# Antibody mutations against a polymer-forming cytoskeletal protein

A binder at this site had to cover aromatic and aliphatic side chains on short strands while accommodating the charged residues and glycine-rich loops around them. The target was a polymer-forming cytoskeletal protein from a Verrucomicrobiota bacterium, possibly a single domain of it. All structures and binding outcomes here were computed, not measured.

Target sequence: MKSVAGAEADSANAEIPGSGSGTFSVWGDVRLTADAFLRARVQGNVQAAKKLVLAPSAEVSGRVQGGDVCVQGKIEGGLEATGQVWIQAGATLRKQCVAQALRIEPGSDFRGELRVGVVRA

Starting antibody Fv: VH: EVKLLESGGGLVQPGGSLKLSCAASGFTDDFFLMNWVRQAPGKGLEWIGEIISDNSTTNYTPSLKDKFIISRDNAKNTLYLQMIKVRSEDTALYYCVRIDLFPGMSISWGQGTLVTVSA VL: QAVVTQESALTTSPGETVTLTCRSSTGAVTRRHLANWVQEKPDHLFTGLIGGTSYRSPGVPARFSGSLIGDKAALTITGAQTEDEAIYFCALEYNGGWVFGGGTKLTVL

Predicted starting complex, target first:
């Protein structure tokens, strides 16, 4: 497993580089300035400016912030989205979910506070 | 709707080069992966490689990475496959495949372009 | 390297439910493999059906569904139709690359 601390990515499909044979780990906060498909495990927070998809392999220990967010992986520190959130089957979300709108699939695992339809710019 | 049209296929001699194109239209989200896939006569499908939409990051099937170069012209919304020192086993239909990543993974295929490698 | 295995052929009848499977040589297929399914009709016309295990592409009939069943990815056709006669390929993602199965020829009689 390859680790990167305090990463910032600015591409539409931001992936933290690695061997291709394992899951990347980031120790620190990640700031994403473009639409991103995150596959990494992050011990820290993730702040995305635009669309964010957390791949099934993604795990974030801290808070995730984003525009429109699709959760296929695991978020332990809560999610604050300014737009729409999709929580797909198999995904895990803890602590809270704040969104303008929410679609949640059966088989997802959400535990925490849910605030929908009240997000302000 | 996404439309993908491959072109540039044809007859090429072993050892030659050929550059394939895939024109995309139908204006979609900027969050996608573009791929090349081929099917040799009587064979299954083989993934060649991918390129990320607004990123020059490419990934290839390991055995093919020195034979093909994938690139994209974002202004023309066009994907390319540069084939280098082609061999007879490179004879195939070559497909452009677009994978849109948001909100879920949706997949669009082109019609294919035929490359024939013959002495 | 990884090998993706599918049934070579299956036969069903109109109105029946049929399930095609997709096995990985590396172990159980999970959501991280982002299983996708594509339909091939004559002559070499490919239509993407399912991506990311279960996401139906826009315009794909609702009778097609994707899932995980046991250690395999699965494509289920609920209420098969004669036009569903085709070859179905699955692909699994491994470390940023895709591997296709050999395809399943589905016959609808």
């Amino acid at each position: 497993m390859k680790s990167v601390a305090g990463a910032e990515a600015d591409s539409a499909n931001a992936e933290i580089p690695g061997s291709g044979s394992g899951t990347f780990s980031v120790w620190g906060d990640v700031r994403l300035t473009a639409d991103a498909f995150l596959r990494a495990r992050v011990q820290g927070n993730v702040q995305a400016a635009k669309k964010l998809v957390l791949a099934p392999s993604a795990e974030v220990s801290g808070r995730v912030q984003g525009g429109d967010v699709c959760v296929q992986g695991k978020i332990e520190g809560g999610l604050e989205a300014t737009g729409q959130v999709w929580i797909q089957a198999g995904a895990t979300l803890r602590k809270q979910c704040v969104a303008q709108a929410l679609r949640i699939e059966p088989g997802s695992d959400f535990r925490g506070e849910l605030r929908v339809g009240v997000v302000r710019a | 709707e996404v439309k993908l049209l491959e072109s540039g296929g044809g007859l090429v001699q072993p050892g030659g080069s050929l550059k394939l194109s895939c024109a995309a239209s139908g204006f979609t989200d900027d969050f996608f992966l573009m791929n090349w896939v081929r099917q040799a006569p009587g064979k299954g499908l083989e993934w060649i490689g991918e390129i990320i939409s607004d990123n020059s990051t490419t990934n290839y099937t390991p055995s093919l990475k020195d034979k093909f170069i994938i690139s994209r012209d974002n202004a023309k919304n066009t994907l390319y496959l540069q084939m280098i020192k082609v061999r007879s086993e490179d004879t195939a239909l070559y497909y452009c495949v677009r994978i849109d990543l948001f909100p879920g993974m949706s997949i669009s295929w082109g019609q294919g372009t035929l490359v024939t490698v013959s002495a | 390297q990884a090998v993706v295995t599918q049934e070579s052929a299956l036969t069903t009848s109109p109105g029946e439910t049929v399930t095609l499977t997709c096995r990985s040589s590396t172990g159980a297929v999970t959501r991280r493999h982002l299983a996708n399914w594509v339909q091939e009709k004559p002559d070499h016309l490919f239509t993407g059906l399912i991506g990311g295990t279960s996401y139906r592409s826009p315009g794909v009939p609702a009778r097609f569904s994707g899932s995980l069943i046991g250690d395999k990815a699965a494509l289920t056709i609920t209420g098969a139709q004669t036009e569903d006669e085709a070859i179905y390929f699955c692909a699994l993602e491994y470390n940023g690359g895709w591997v296709f199965g050999g395809g399943t020829k589905l016959t609808v009689l």

Numbering runs sequentially along each chain, and antibody residues are labelled heavy or light.

## Light R31N

Light Arg31, in CDR-L1, lay against target Pro56, Ala89 and Gly90 and hydrogen-bonded to the backbone of Gln72, Ala89 and Gly90. R31N pushed predicted binding sharply downward from the starting design. No reliable pose emerged. Asparagine was probably too short to replace arginine's spread of hydrogen bonds.

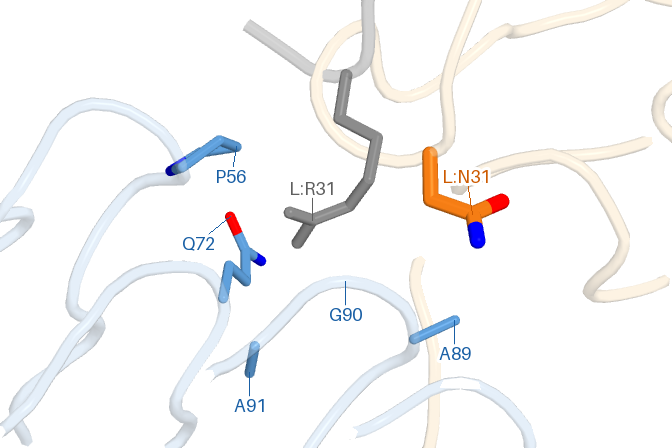
Light R31N near target Pro56, Gln72, Ala89 and Gly90, with the old side chain gray, the new one orange and target residues blue. Dashes in these pictures mark polar contacts in a single prediction; the text counts only contacts that most of the models share.

## Heavy F102N

Heavy Phe102, in CDR-H3, covered target Lys51, Val53, Asp68, Val69 and Cys70. Per the model, binding after F102N fell below that of the starting design. The antibody could not be placed with confidence. A small amide likely covered this partly hydrophobic strand surface poorly.

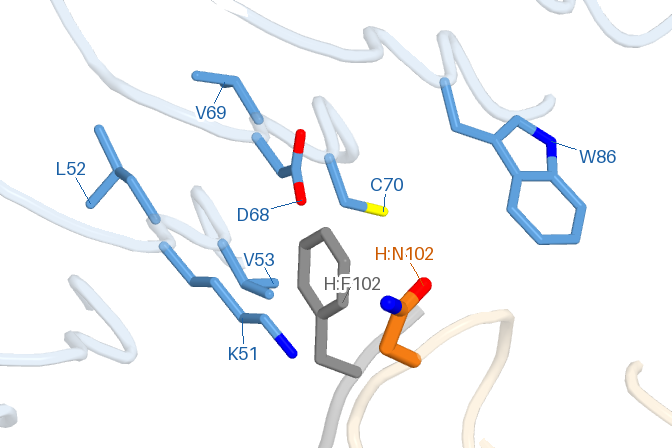
Heavy F102N near target Lys51, Val53, Val69 and Cys70.

## Heavy F32Q

Heavy Phe32, in CDR-H1, had no consistent target contact. Following F32Q, the target was predicted to be bound about as well as before. The pose moved, but glutamine found no lasting partner either, suggesting that this position contributed little directly. The starting design remained the best so far.

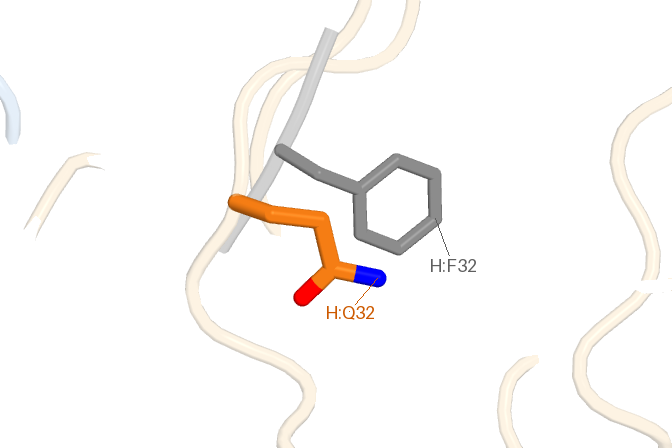
Heavy F32Q, with no target residue close enough to draw.

## Light N95D

Light Asn95, in CDR-L3, hydrogen-bonded to the backbone of target Gly20. N95D pushed predicted binding upward and was carried forward. In an altered pose, the aspartate rested against target Gly22 instead. Negative charge may have suited a site containing lysines and an arginine, but Asp95 formed no salt bridge to support that idea.

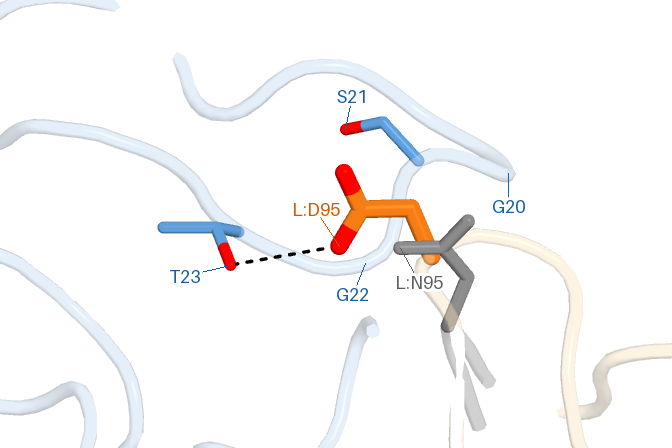
Light N95D beside target Gly20, Ser21 and Gly22.

## Heavy P103Y

Heavy Pro103, in CDR-H3, sat against target Trp86. Modelled binding after P103Y dropped far below the best design so far. No dependable pose was found. Proline both restricts a loop's backbone and fits compactly against aromatic rings, and the bulkier tyrosine may have upset either role.

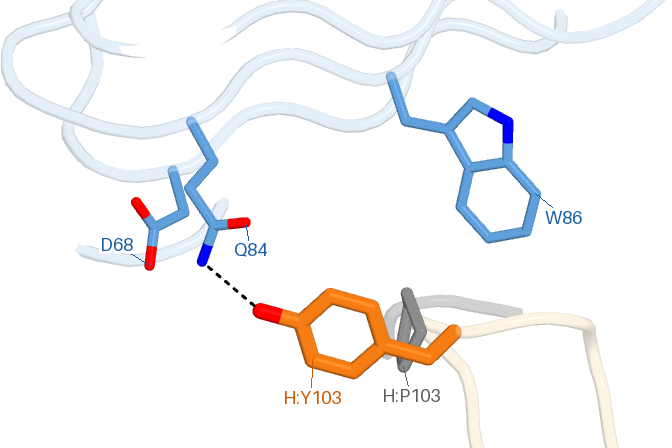
Heavy P103Y near target Asp68, Gln84 and Trp86.

## Light G96D

Light Gly96, in CDR-L3, made no persistent contact with the target. Following G96D, the target was expected to be bound better than by the best design so far, and the mutation joined N95D. The pose changed, yet the aspartate also lacked a steady partner. Contacts did not explain the gain, which may have reflected loop shape or overall charge.

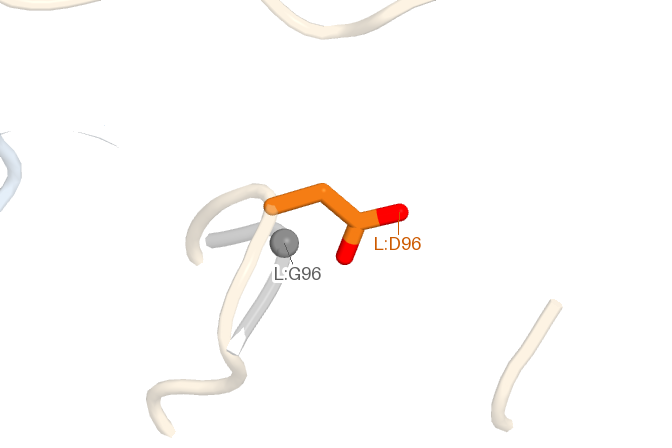
Light G96D, with no target residue within drawing range.

## Light L34E

Light Leu34, in CDR-L1, touched target Phe37 and Pro56. L34E drove predicted binding steeply downward. Glutamate kept the Pro56 contact and formed a salt bridge with target Arg39, but left Phe37. As the antibody repositioned, light Arg32 gained a salt bridge with target Glu59, while light Arg31 lost its backbone hydrogen bonds to target Gln72 and Gly90. The new charge pairs apparently could not repay the lost packing and hydrogen bonds.

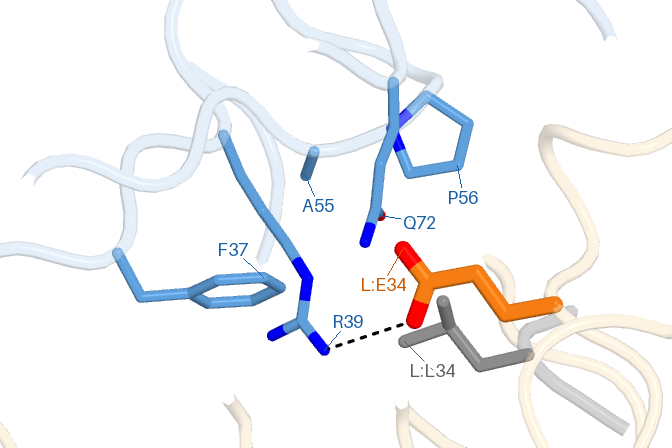
Light L34E near target Phe37, Arg39 and Pro56.

## Heavy F102W

Heavy Phe102 now contacted target Lys51, Asp68, Val69 and Cys70. Per the model, binding after F102W moved far below the best design so far. Tryptophan retained only Val69 and Cys70, the pose was displaced, and light Leu34 left target Phe37. Together with F102N, this suggested that the patch needed a hydrophobic group of about phenylalanine's size.

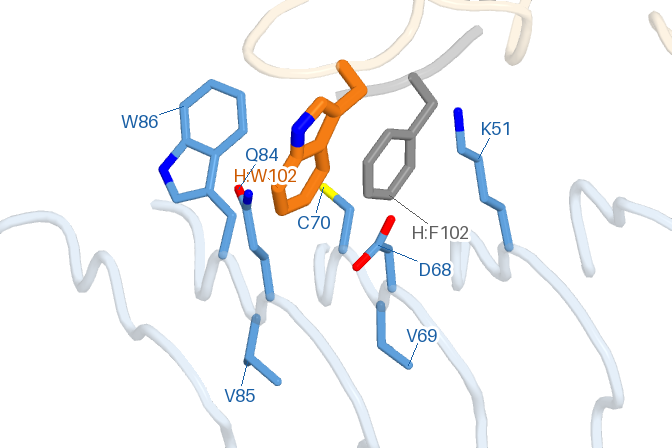
Heavy F102W near target Lys51, Asp68, Val69 and Cys70.

## Light E93W

Light Glu93, in CDR-L3, formed a salt bridge with target Arg39. Following E93W, the target was predicted to be bound much more weakly. Tryptophan lay against Arg39 in a changed pose, and light Leu34 lost target Phe37. Added contacts elsewhere, including light Arg32 with target Ser57, apparently did not replace the charge pair.

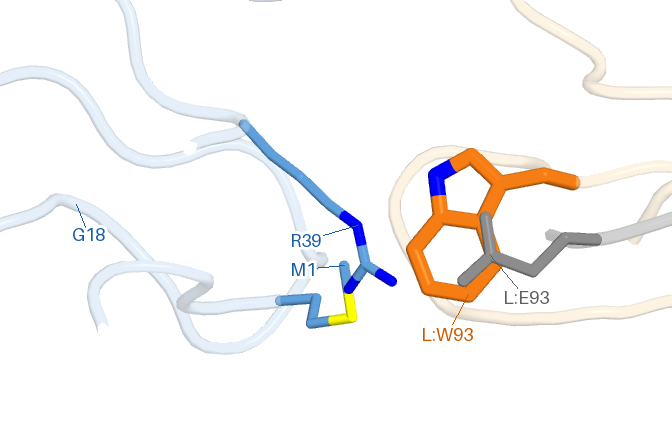
Light E93W near target Met1, Gly18 and Arg39.

## Light E93T

This variant put threonine in place of light Glu93, the salt-bridge partner of target Arg39. E93T sent computed binding a long way downward. Threonine touched target Gly20 instead, and the repositioned antibody gained heavy-chain contacts with target Ala12 and Asn13 but lost light Leu34's contact with Phe37. Since large and small neutral residues both fared poorly, the missing charge was the likely cause.

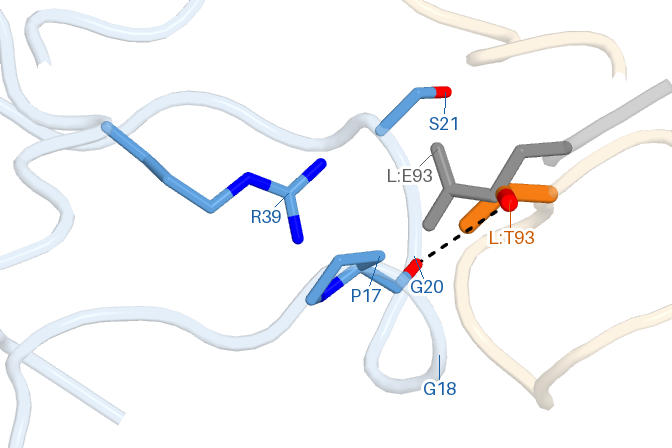
Light E93T near target Gly20, Ser21 and Arg39.

## Light R32K

Light Arg32, in CDR-L1, sat close to the like charge of target Arg39. Modelled binding after R32K moved neither clearly up nor down, so arginine stayed. Lysine touched target Pro56 and Ser57 but approached target Arg41, probably exchanging one repulsion for another.

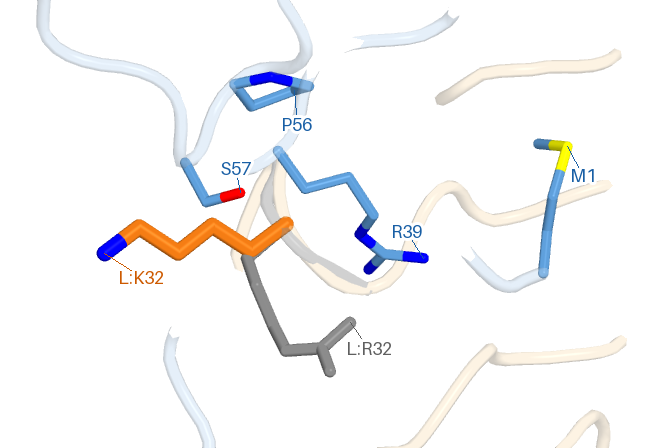
Light R32K near target Arg39, Pro56 and Ser57.

## Heavy F31Y

Heavy Phe31, in CDR-H1, nestled against target Asp35, Ala36, Phe37, Lys51 and Val53. Following F31Y, the target was expected to be bound less well than by the best design so far. Tyrosine gained target Ala5 but lost Lys51 and Val53. Its hydroxyl may have kept the ring from settling into this largely nonpolar spot.

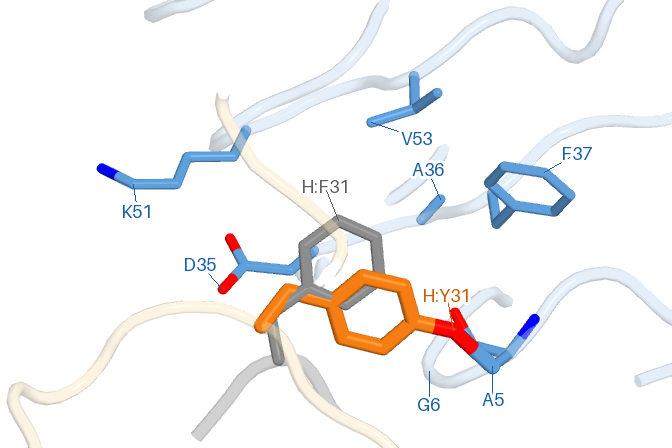
Heavy F31Y near target Ala5, Phe37, Lys51 and Val53.

## Heavy I52D

Heavy Ile52, in CDR-H2, had no stable target contact by this stage. I52D pushed predicted binding upward and was kept alongside light N95D and G96D. The aspartate only grazed target Lys2, but the pose adjusted and heavy Glu50 gained a hydrogen bond to the backbone of target Met1. That bond and a loose attraction to Lys2 may both have helped.

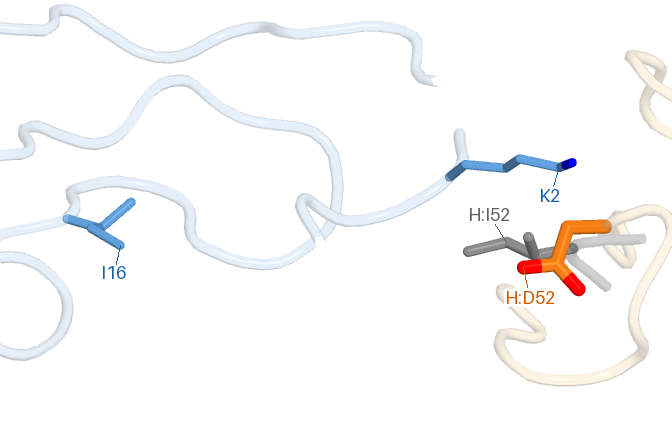
Heavy I52D near target Lys2 and Ile16.

## Light E93W with heavy I52D present

Light Glu93 still paired with target Arg39 when tryptophan was tried on this background. Per the model, binding after E93W sank far below the best design so far. The ring again lay against Arg39, and the pose change cost heavy Glu50 its hydrogen bond to target Met1. The salt bridge appeared to remain important.

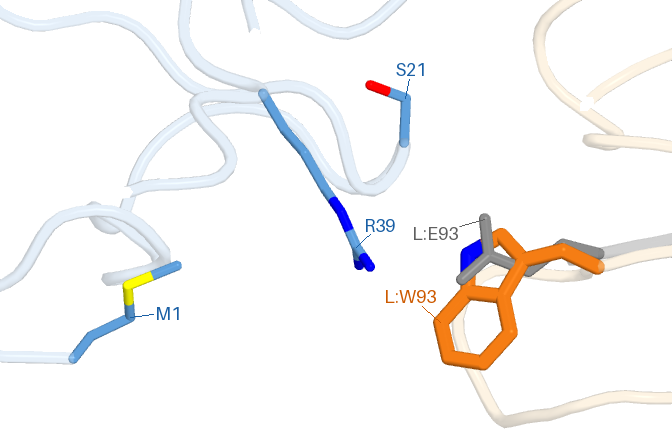
Light E93W near target Met1, Ser21 and Arg39.

## Heavy L101F

Heavy Leu101, in CDR-H3, lightly brushed target Met1, Phe37 and Val53. Following L101F, the target was predicted to be bound far less well. The new ring settled against Phe37, while light Leu34 lost contact with that residue. Phenylalanine may have crowded a surface that the leucines had shared.

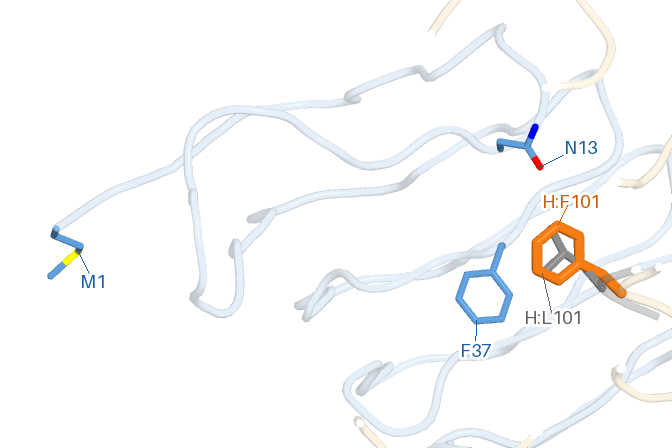
Heavy L101F near target Met1, Asn13 and Phe37.

## What the target wanted from a binder

The best design carried light N95D, light G96D and heavy I52D. It had a confidently modelled interface and much better predicted binding than the start.

Final sequence: VH: EVKLLESGGGLVQPGGSLKLSCAASGFTDDFFLMNWVRQAPGKGLEWIGEIDSDNSTTNYTPSLKDKFIISRDNAKNTLYLQMIKVRSEDTALYYCVRIDLFPGMSISWGQGTLVTVSA VL: QAVVTQESALTTSPGETVTLTCRSSTGAVTRRHLANWVQEKPDHLFTGLIGGTSYRSPGVPARFSGSLIGDKAALTITGAQTEDEAIYFCALEYDDGWVFGGGTKLTVL

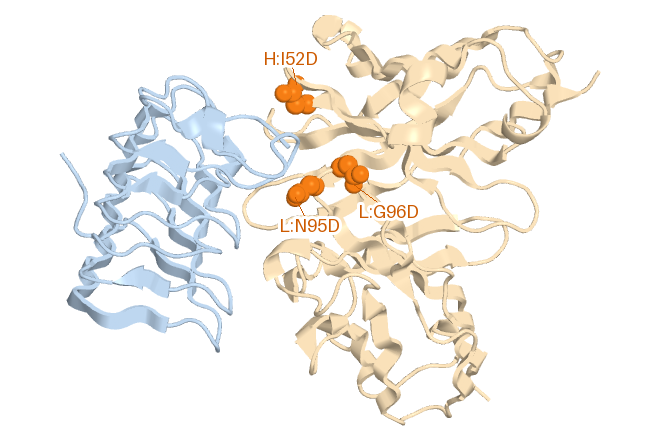
The final complex, with the target pale blue, the antibody pale orange and the side chains that differ from the start as orange spheres.

The predictions favored closely fitted hydrophobic side chains over the strands: heavy Phe31 by target Phe37 and Val53, heavy Phe102 over target Val69 and Cys70, heavy Pro103 on target Trp86, and light Leu34 against target Phe37 and Pro56. They also favored the long hydrogen-bond donor light Arg31 at the backbone of target Gln72 and Gly90, and the acidic light Glu93 opposite target Arg39.

The predicted gains all came from aspartates at peripheral positions, although contacts explained them only partly. The predictions argued against extra bulk at heavy positions 101 to 103, polar replacements at heavy 31, heavy 102 or light 34, shortening light Arg31, and removing the charge of light Glu93.